Reshaping a minibinder against FlgB

The target was FlgB, a rod protein of the flagellar basal body, here from Planctomycetota.

Its sequence, possibly a single domain, was: MNITGTNTNLLLRLLSAASMRNEVISNNIANQNTPNYTRQVVRFEDLLSQRLSHGAKGLESITPQVESDTITPASPDGNNVTPELELNSLRENRLLYEMYSTILSGKMDLVRTSITGGR

The binder, 73 residues long, started as: DDRDDKPKKIRKIFKLFAKLVKAMRKDDKKKEGEKDRRPKRALRFIIILLILFEDFGEEAKKIIKLLIEFVKE

In silico complex, binder last:
């Protein structure tokens, strides 16, 4: 079993989930004035964390999930988007993406170092 | 080829994680209006980082320990 290949695939999936989340947050902002709109969220990292609590079994089967947020209270028009909070979520997601990108770059440097003798 | 790239990337990851934790804390306060602890959400990412940094050995252990202490604060 190649654990290095599994970790790289997981990292690529984390990047893909962050890209998807950026689009979902943008859609929430675009619908901030749409009556009865329920904001959507992308769950991936918490699903991974929950599965890791039971061992690493089945991590490859976990996919990003787009879900409606039914917990955040709606305003009188039935819309539960708060643009300021969506912008904060966008900032969080941008930080996640940059962190995942930096980790991926670090893994590529490790491969390069192993090829050149790891000096 | 820069032999110092790994320490620079590790420091960058720590800075990004600290910014992320601060952003999560701000967002949690606004959403719930009560004292939610940022550690639960941030700890989930530490577990993912553990797996992703598996190849880094003792350096990763040191960084993860620092991140855990930062989150517990």
């Amino acid at each position: 079993m190649n654990i290095t290949g599994t970790n790289t695939n997981l990292l690529l999936r984390l990047l893909s989930a962050a890209s998807m989340r950026n689009e979902v947050i943008s859609n929430n902002i675009a619908n901030q004035n749409t009556p009865n709109y329920t904001r959507q969220v992308v769950r991936f990292e918490d699903l991974l964390s929950q599965r890791l609590s039971h061992g690493a079994k089945g991590l490859e089967s976990i996919t990003p999930q787009v879900e409606s947020d039914t917990i955040t209270p709606a305003s009188p028009d039935g819309n539960n988007v708060t643009p300021e909070l969506e912008l904060n979520s966008l900032r969080e997601n941008r930080l996640l993406y940059e962190m995942y990108s930096t980790i991926l770059s670090g893994k590529m440097d490790l491969v390069r170092t192993s090829i050149t003798g790891g000096r | 080829d820069d032999r110092d790239d790994k320490p620079k990337k590790i420091r960058k990851i720590f800075k990004l994680f600290a910014k992320l934790v601060k952003a999560m804390r701000k967002d949690d306060k606004k959403k719930e209006g009560e004292k939610d602890r940022r550690p639960k959400r941030a700890l989930r990412f530490i577990i993912i980082l553990l797996i992703l940094f598996e190849d880094f050995g003792e350096e990763a252990k040191k960084i993860i320990k620092l991140l855990i202490e930062f989150v517990k604060e």

The site was mostly helical, with target residues L95, L96, M99 and I103 forming a greasy strip bordered by charges such as E92 and D109. The binder laid its first two helices against it. All structures and outcomes here were computed, and none was measured. Each mutant was built on, and compared with, the best design so far, called the reference.

The first mutant combined K9L, M24Q and R44F. K9 had bonded to target S105 and D109, M24 had made a backbone hydrogen bond with target E92, and R44 had rested on target D46 and S49. What these swaps did, basically, was reduce predicted binding. No reliable pose emerged. Losing the polar contacts of K9 may have mattered, though no swap was isolated.

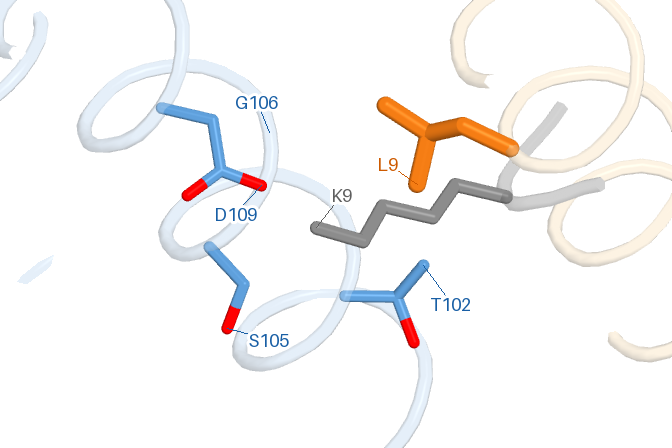
K9L beside target T102, S105 and D109, with the old side chain gray, the new one orange and target residues blue. These views use one predicted model apiece and draw its polar contacts as dashes; the discussion ignores those that don't recur across predictions.

Next came L20I and R44T. L20 had lain against target E92, L95 and L96, and R44 against target D46 and S49. In the modelled complex, the pair lowered affinity. The binder could not be placed with confidence, so contacts offered no explanation.

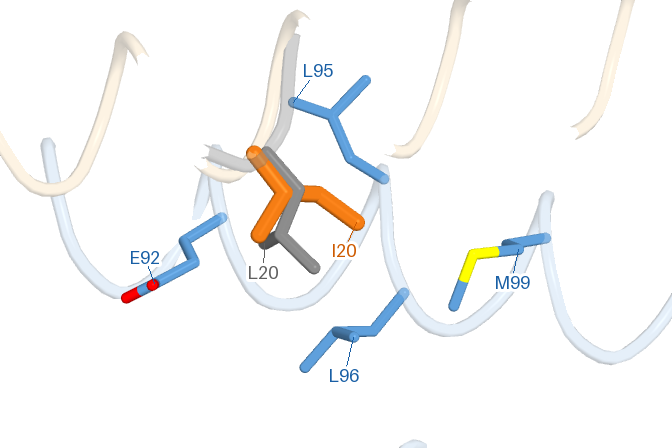
L20I with target E92, L95, L96 and M99.

I47K replaced a second-helix isoleucine that had touched target L52. After this swap, the binder was predicted to hold on more tightly, and it became the reference. K47 hydrogen-bonded to target S53, while the binder's own L52 gained target L10 and L14. A long, polar-tipped side chain probably suited this rim position.

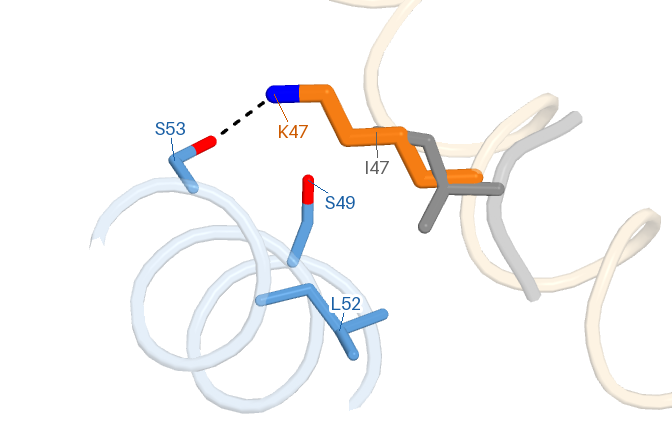
I47K with target S49, L52 and S53.

I51V shortened another side chain lying on target L52. The computed association was about as strong as before, and the reference stood. Valine kept that contact and made a backbone hydrogen bond with target N7, so the missing methyl apparently mattered little.

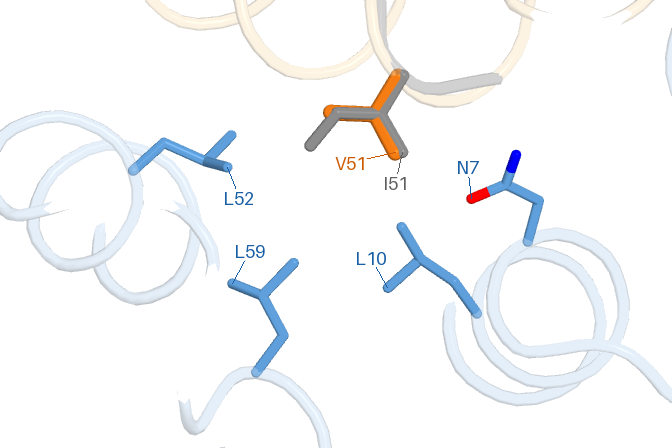
I51V with target N7, L10, L52 and L59.

F17M, R44Q and F45W came together. F17 had grazed target M99, R44 had touched target S49, and F45 had sat on target E45 and L96. Predicted engagement waned. M17 still only brushed target M99, Q44 added target D46, and W45 traded target E45 for M99. The larger ring may have fitted less well, but the blame could not be assigned.

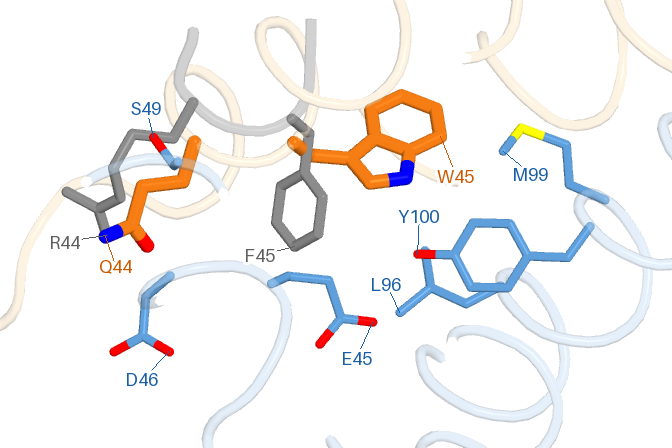
F45W and R44Q with target E45, D46, S49, L96 and M99.

D2E, F17H and F45A altered a loop residue without steady contacts and the same two phenylalanines, near target M99 and L96. Their effect was to cut predicted binding sharply, leaving no trustworthy pose. Stripping the ring from position 45 plausibly left a hydrophobic gap.

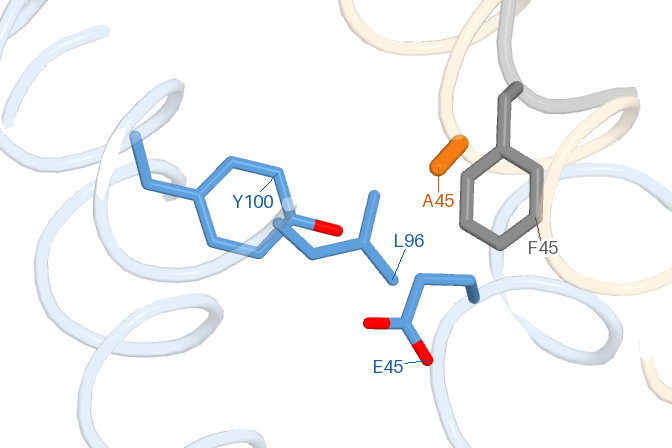
F45A with target E45, L96 and Y100.

The following mutant carried D2S, A23Y and K26Y. D2 had been free, A23 had touched target E92, and K26 had sat near the like charge of target R91. For the modelled complex, this was roughly affinity-neutral, and the reference stayed. Y23 reached target N88, R91 and L95, while S2 and Y26 made no lasting contact. The added surface seemed to buy little.

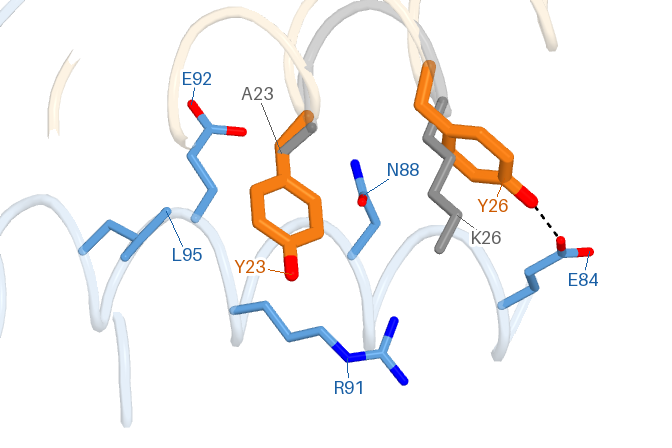
A23Y and K26Y with target N88, R91, E92 and L95.

L20I returned, now with K30R. L20 had contacted target E92, L95 and L96, and K30 had touched target L85 and salt-bridged to E84. Afterwards the predicted grip was tighter, and both swaps were kept. I20 exchanged target E92 for M99, giving it wholly nonpolar partners. R30 lost its salt bridge, but binder R38 gained one with target D69. Since isoleucine worked here, R44T became the likelier culprit in the earlier pairing, although the background had changed too.

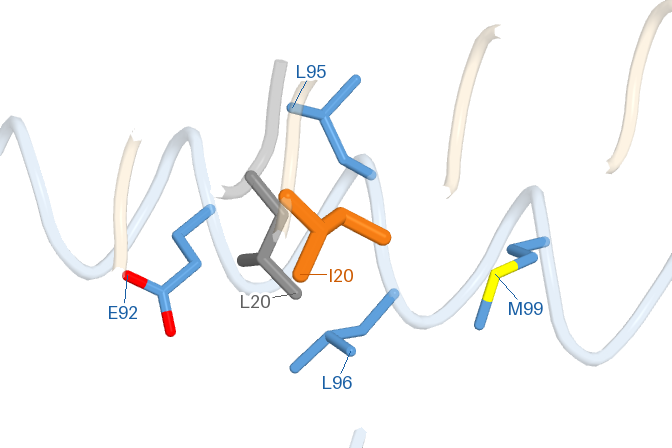
L20I with target E92, L95, L96 and M99.

I13V, G33R and L49M followed. I13 had leaned on target T102 and I103, L49 on target M99, and G33 on nothing steadily. The modelled association was stronger, making this the reference. V13 added target M99, M49 retained it, and R33 stayed clear. The hydrophobic side chains may have nested better, though no single swap could be credited.

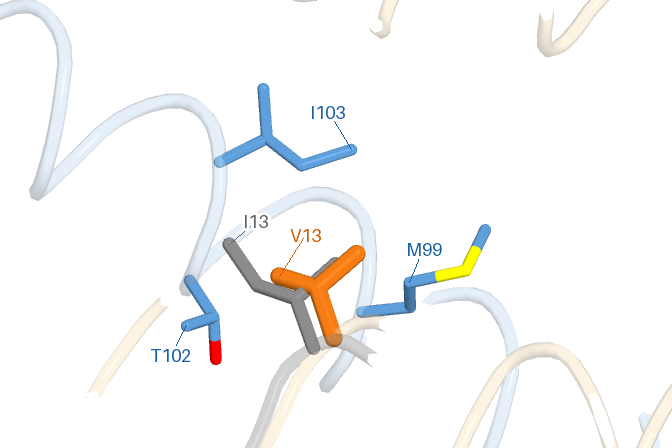
I13V with target M99, T102 and I103.

D5I removed a loop aspartate lying near the like charge of target D109. Predicted engagement persisted essentially unchanged, so the swap was set aside. I5 settled on target G106, but that contact and the relieved repulsion apparently counted for little.

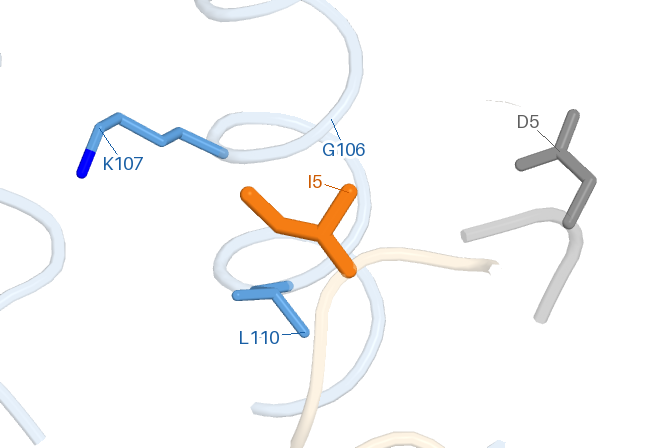
D5I near target G106, K107 and L110, with the old binder laid onto the new pose.

Then came R41Y, L52R and D55S. R41 and D55 had salt-bridged to target E92 and K107 respectively, and binder L52 had nestled among target L10, L11, L14, Y100 and I103. What they did was greatly reduce predicted binding, and no convincing pose remained. A charge in that greasy pocket was probably costly, on top of the lost ion pairs.

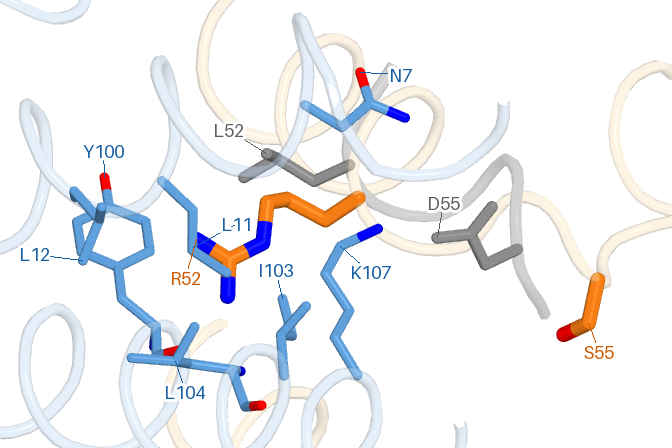
L52R and D55S near target L11, Y100, I103 and K107, with the mutant laid onto the earlier design's pose.

D36E, R44H and D55G changed residues that had, respectively, brushed target I71, touched target S49 and paired with target K107. Together they lowered the modelled affinity. E36 lost contact, H44 hydrogen-bonded to target S49, and G55 only skimmed target K107 and L110. The new bond perhaps could not repay the missing salt bridge.

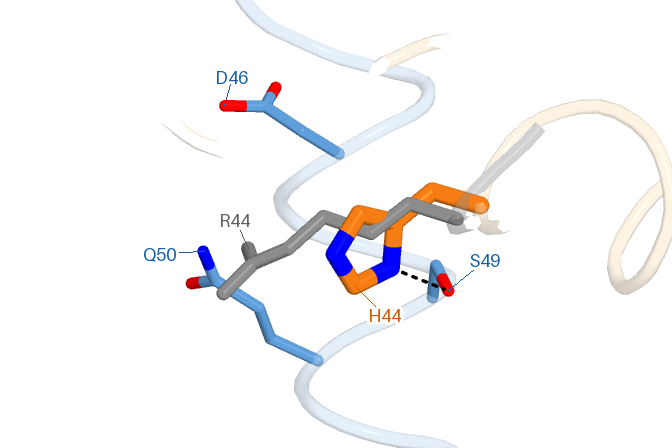
R44H with target D46, S49 and Q50.

L52E and D55H revisited the leucine in the hydrophobic pocket and the partner of target K107. After these swaps, the binder was expected to hold on far more loosely, and its placement was uncertain. The pocket seemed to dislike either charge, although both attempts had also removed D55.

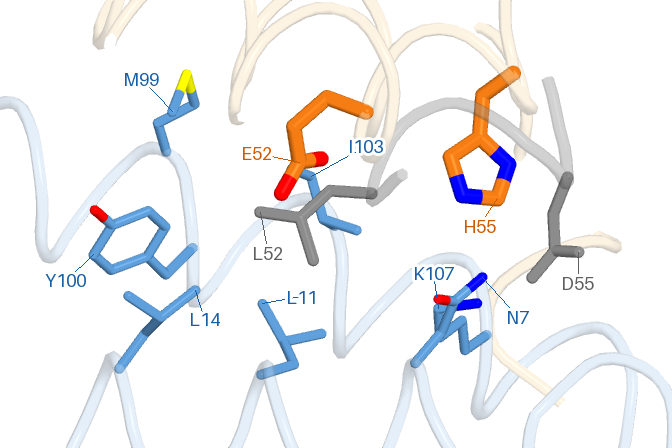
L52E and D55H near target L11, L14, I103 and K107, with the mutant laid onto the earlier design's pose.

D2M, D5I and L52I combined changes at the free loop position, the aspartate near target D109 and the pocket leucine. The computed association was stronger, and all three entered the reference. M2 remained free, I5 covered target G106 and L110, and I52 kept the pocket apart from target Y100. Binder I51 also gained target L10. D5I alone had been neutral, so the gain probably needed its companions, perhaps through snugger packing around I52.

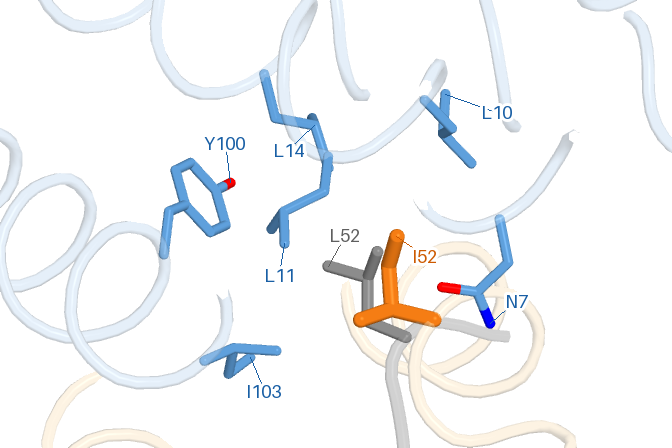
L52I with target L10, L11, L14, Y100 and I103.

R41K, F45I and K62I came next. R41 had paired with target E92, F45 now lay on target L96 and M99, and K62, in the third helix, had no steady partner. Predicted engagement waned steeply. K41 kept the salt bridge and I62 stayed clear, but I45 slipped from target M99 toward E45, and binder R38 lost target D69. Losing the aromatic ring was a plausible, unproven cause.

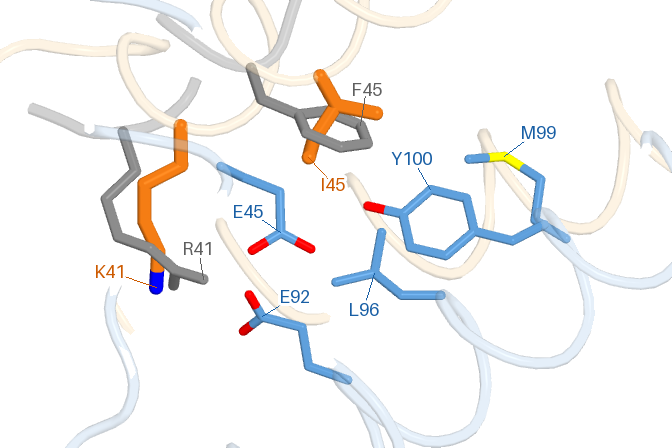
F45I and R41K with target E45, E92, L96 and M99.

Another mutant joined D1E, K6M and I20Q. D1 had been free, K6 had grazed target D109, and I20 had covered target L95, L96 and M99. The result was a large drop in predicted binding. E1 stayed free and M6 found target G106 and L110. Q20 hydrogen-bonded to target E92 but kept only L96 of its nonpolar partners, suggesting that an amide was a poor substitute on this strip.

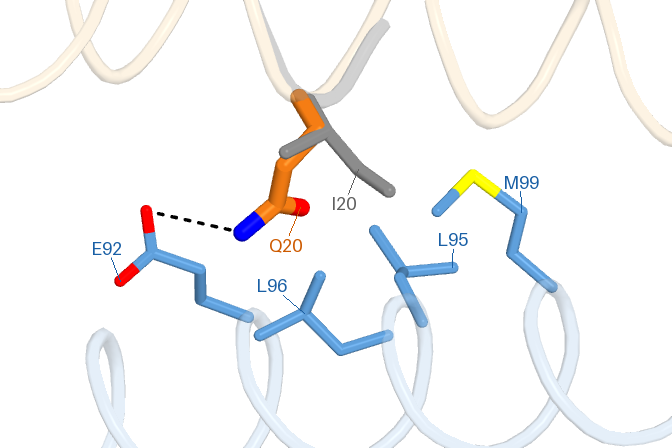
I20Q with target E92, L95, L96 and M99.

F45R alone replaced the ring lying on target L96 and M99. In the modelled complex, it cut affinity severely. R45 salt-bridged to target E45 and hydrogen-bonded to target Y100, yet it left target M99, and binder I51 and I52 both lost target L10. The polar bonds apparently could not make up for disturbed hydrophobic packing.

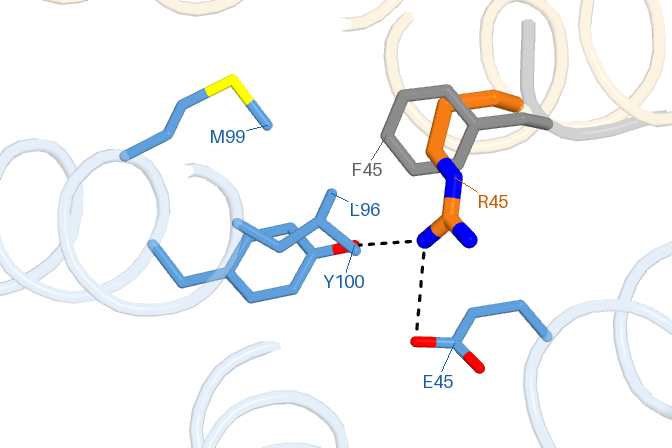
F45R with target E45, L96, M99 and Y100.

A23L enlarged an alanine that by now only brushed target E92. After it, the predicted hold was about as tight, and the reference stood. L23 pressed against target E92, but like the earlier tyrosine it suggested that bulk at this edge added little.

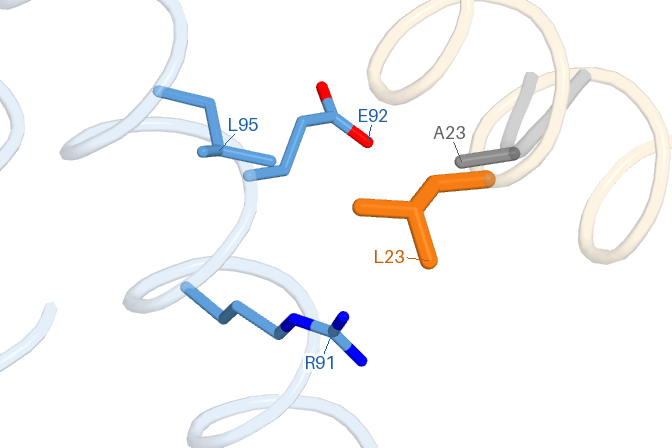
A23L with target R91, E92 and L95.

The best design overall carried D2M, D5I, I13V, L20I, K30R, G33R, I47K, L49M and L52I. It was predicted to bind far better than the start, with a confidently modelled interface.

Its sequence was: DMRDIKPKKIRKVFKLFAKIVKAMRKDDKRKEREKDRRPKRALRFIKIMLIIFEDFGEEAKKIIKLLIEFVKE

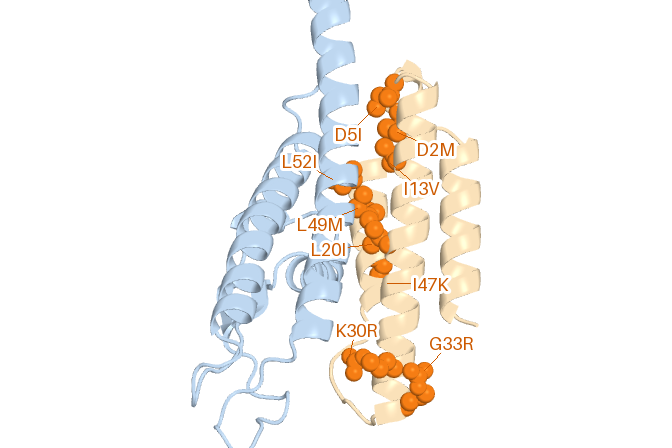
The whole final complex, with the target pale blue, the binder pale orange and side chains that differ from the start as orange spheres.

The predictions favored a hydrophobic core: binder V13, L16, I20, F45 and M49 over the target's L95 to I103 stretch, and I52 against target L10, L11, L14 and I103. Medium aliphatic side chains suited positions 13, 20 and 52, while every mutant replacing F45 fared worse. Around the core, the favored design paired binder K9, K12, R38 and R41 with target D109, E98, D69 and E92 respectively. Lysine helped at position 47, although its hydrogen bond was not evident in the final model. Keeping R44 and D55 looked prudent, though neither was changed alone. The predictions argued against charged or polar side chains at 20, 45 and 52, even where they offered new hydrogen bonds or salt bridges.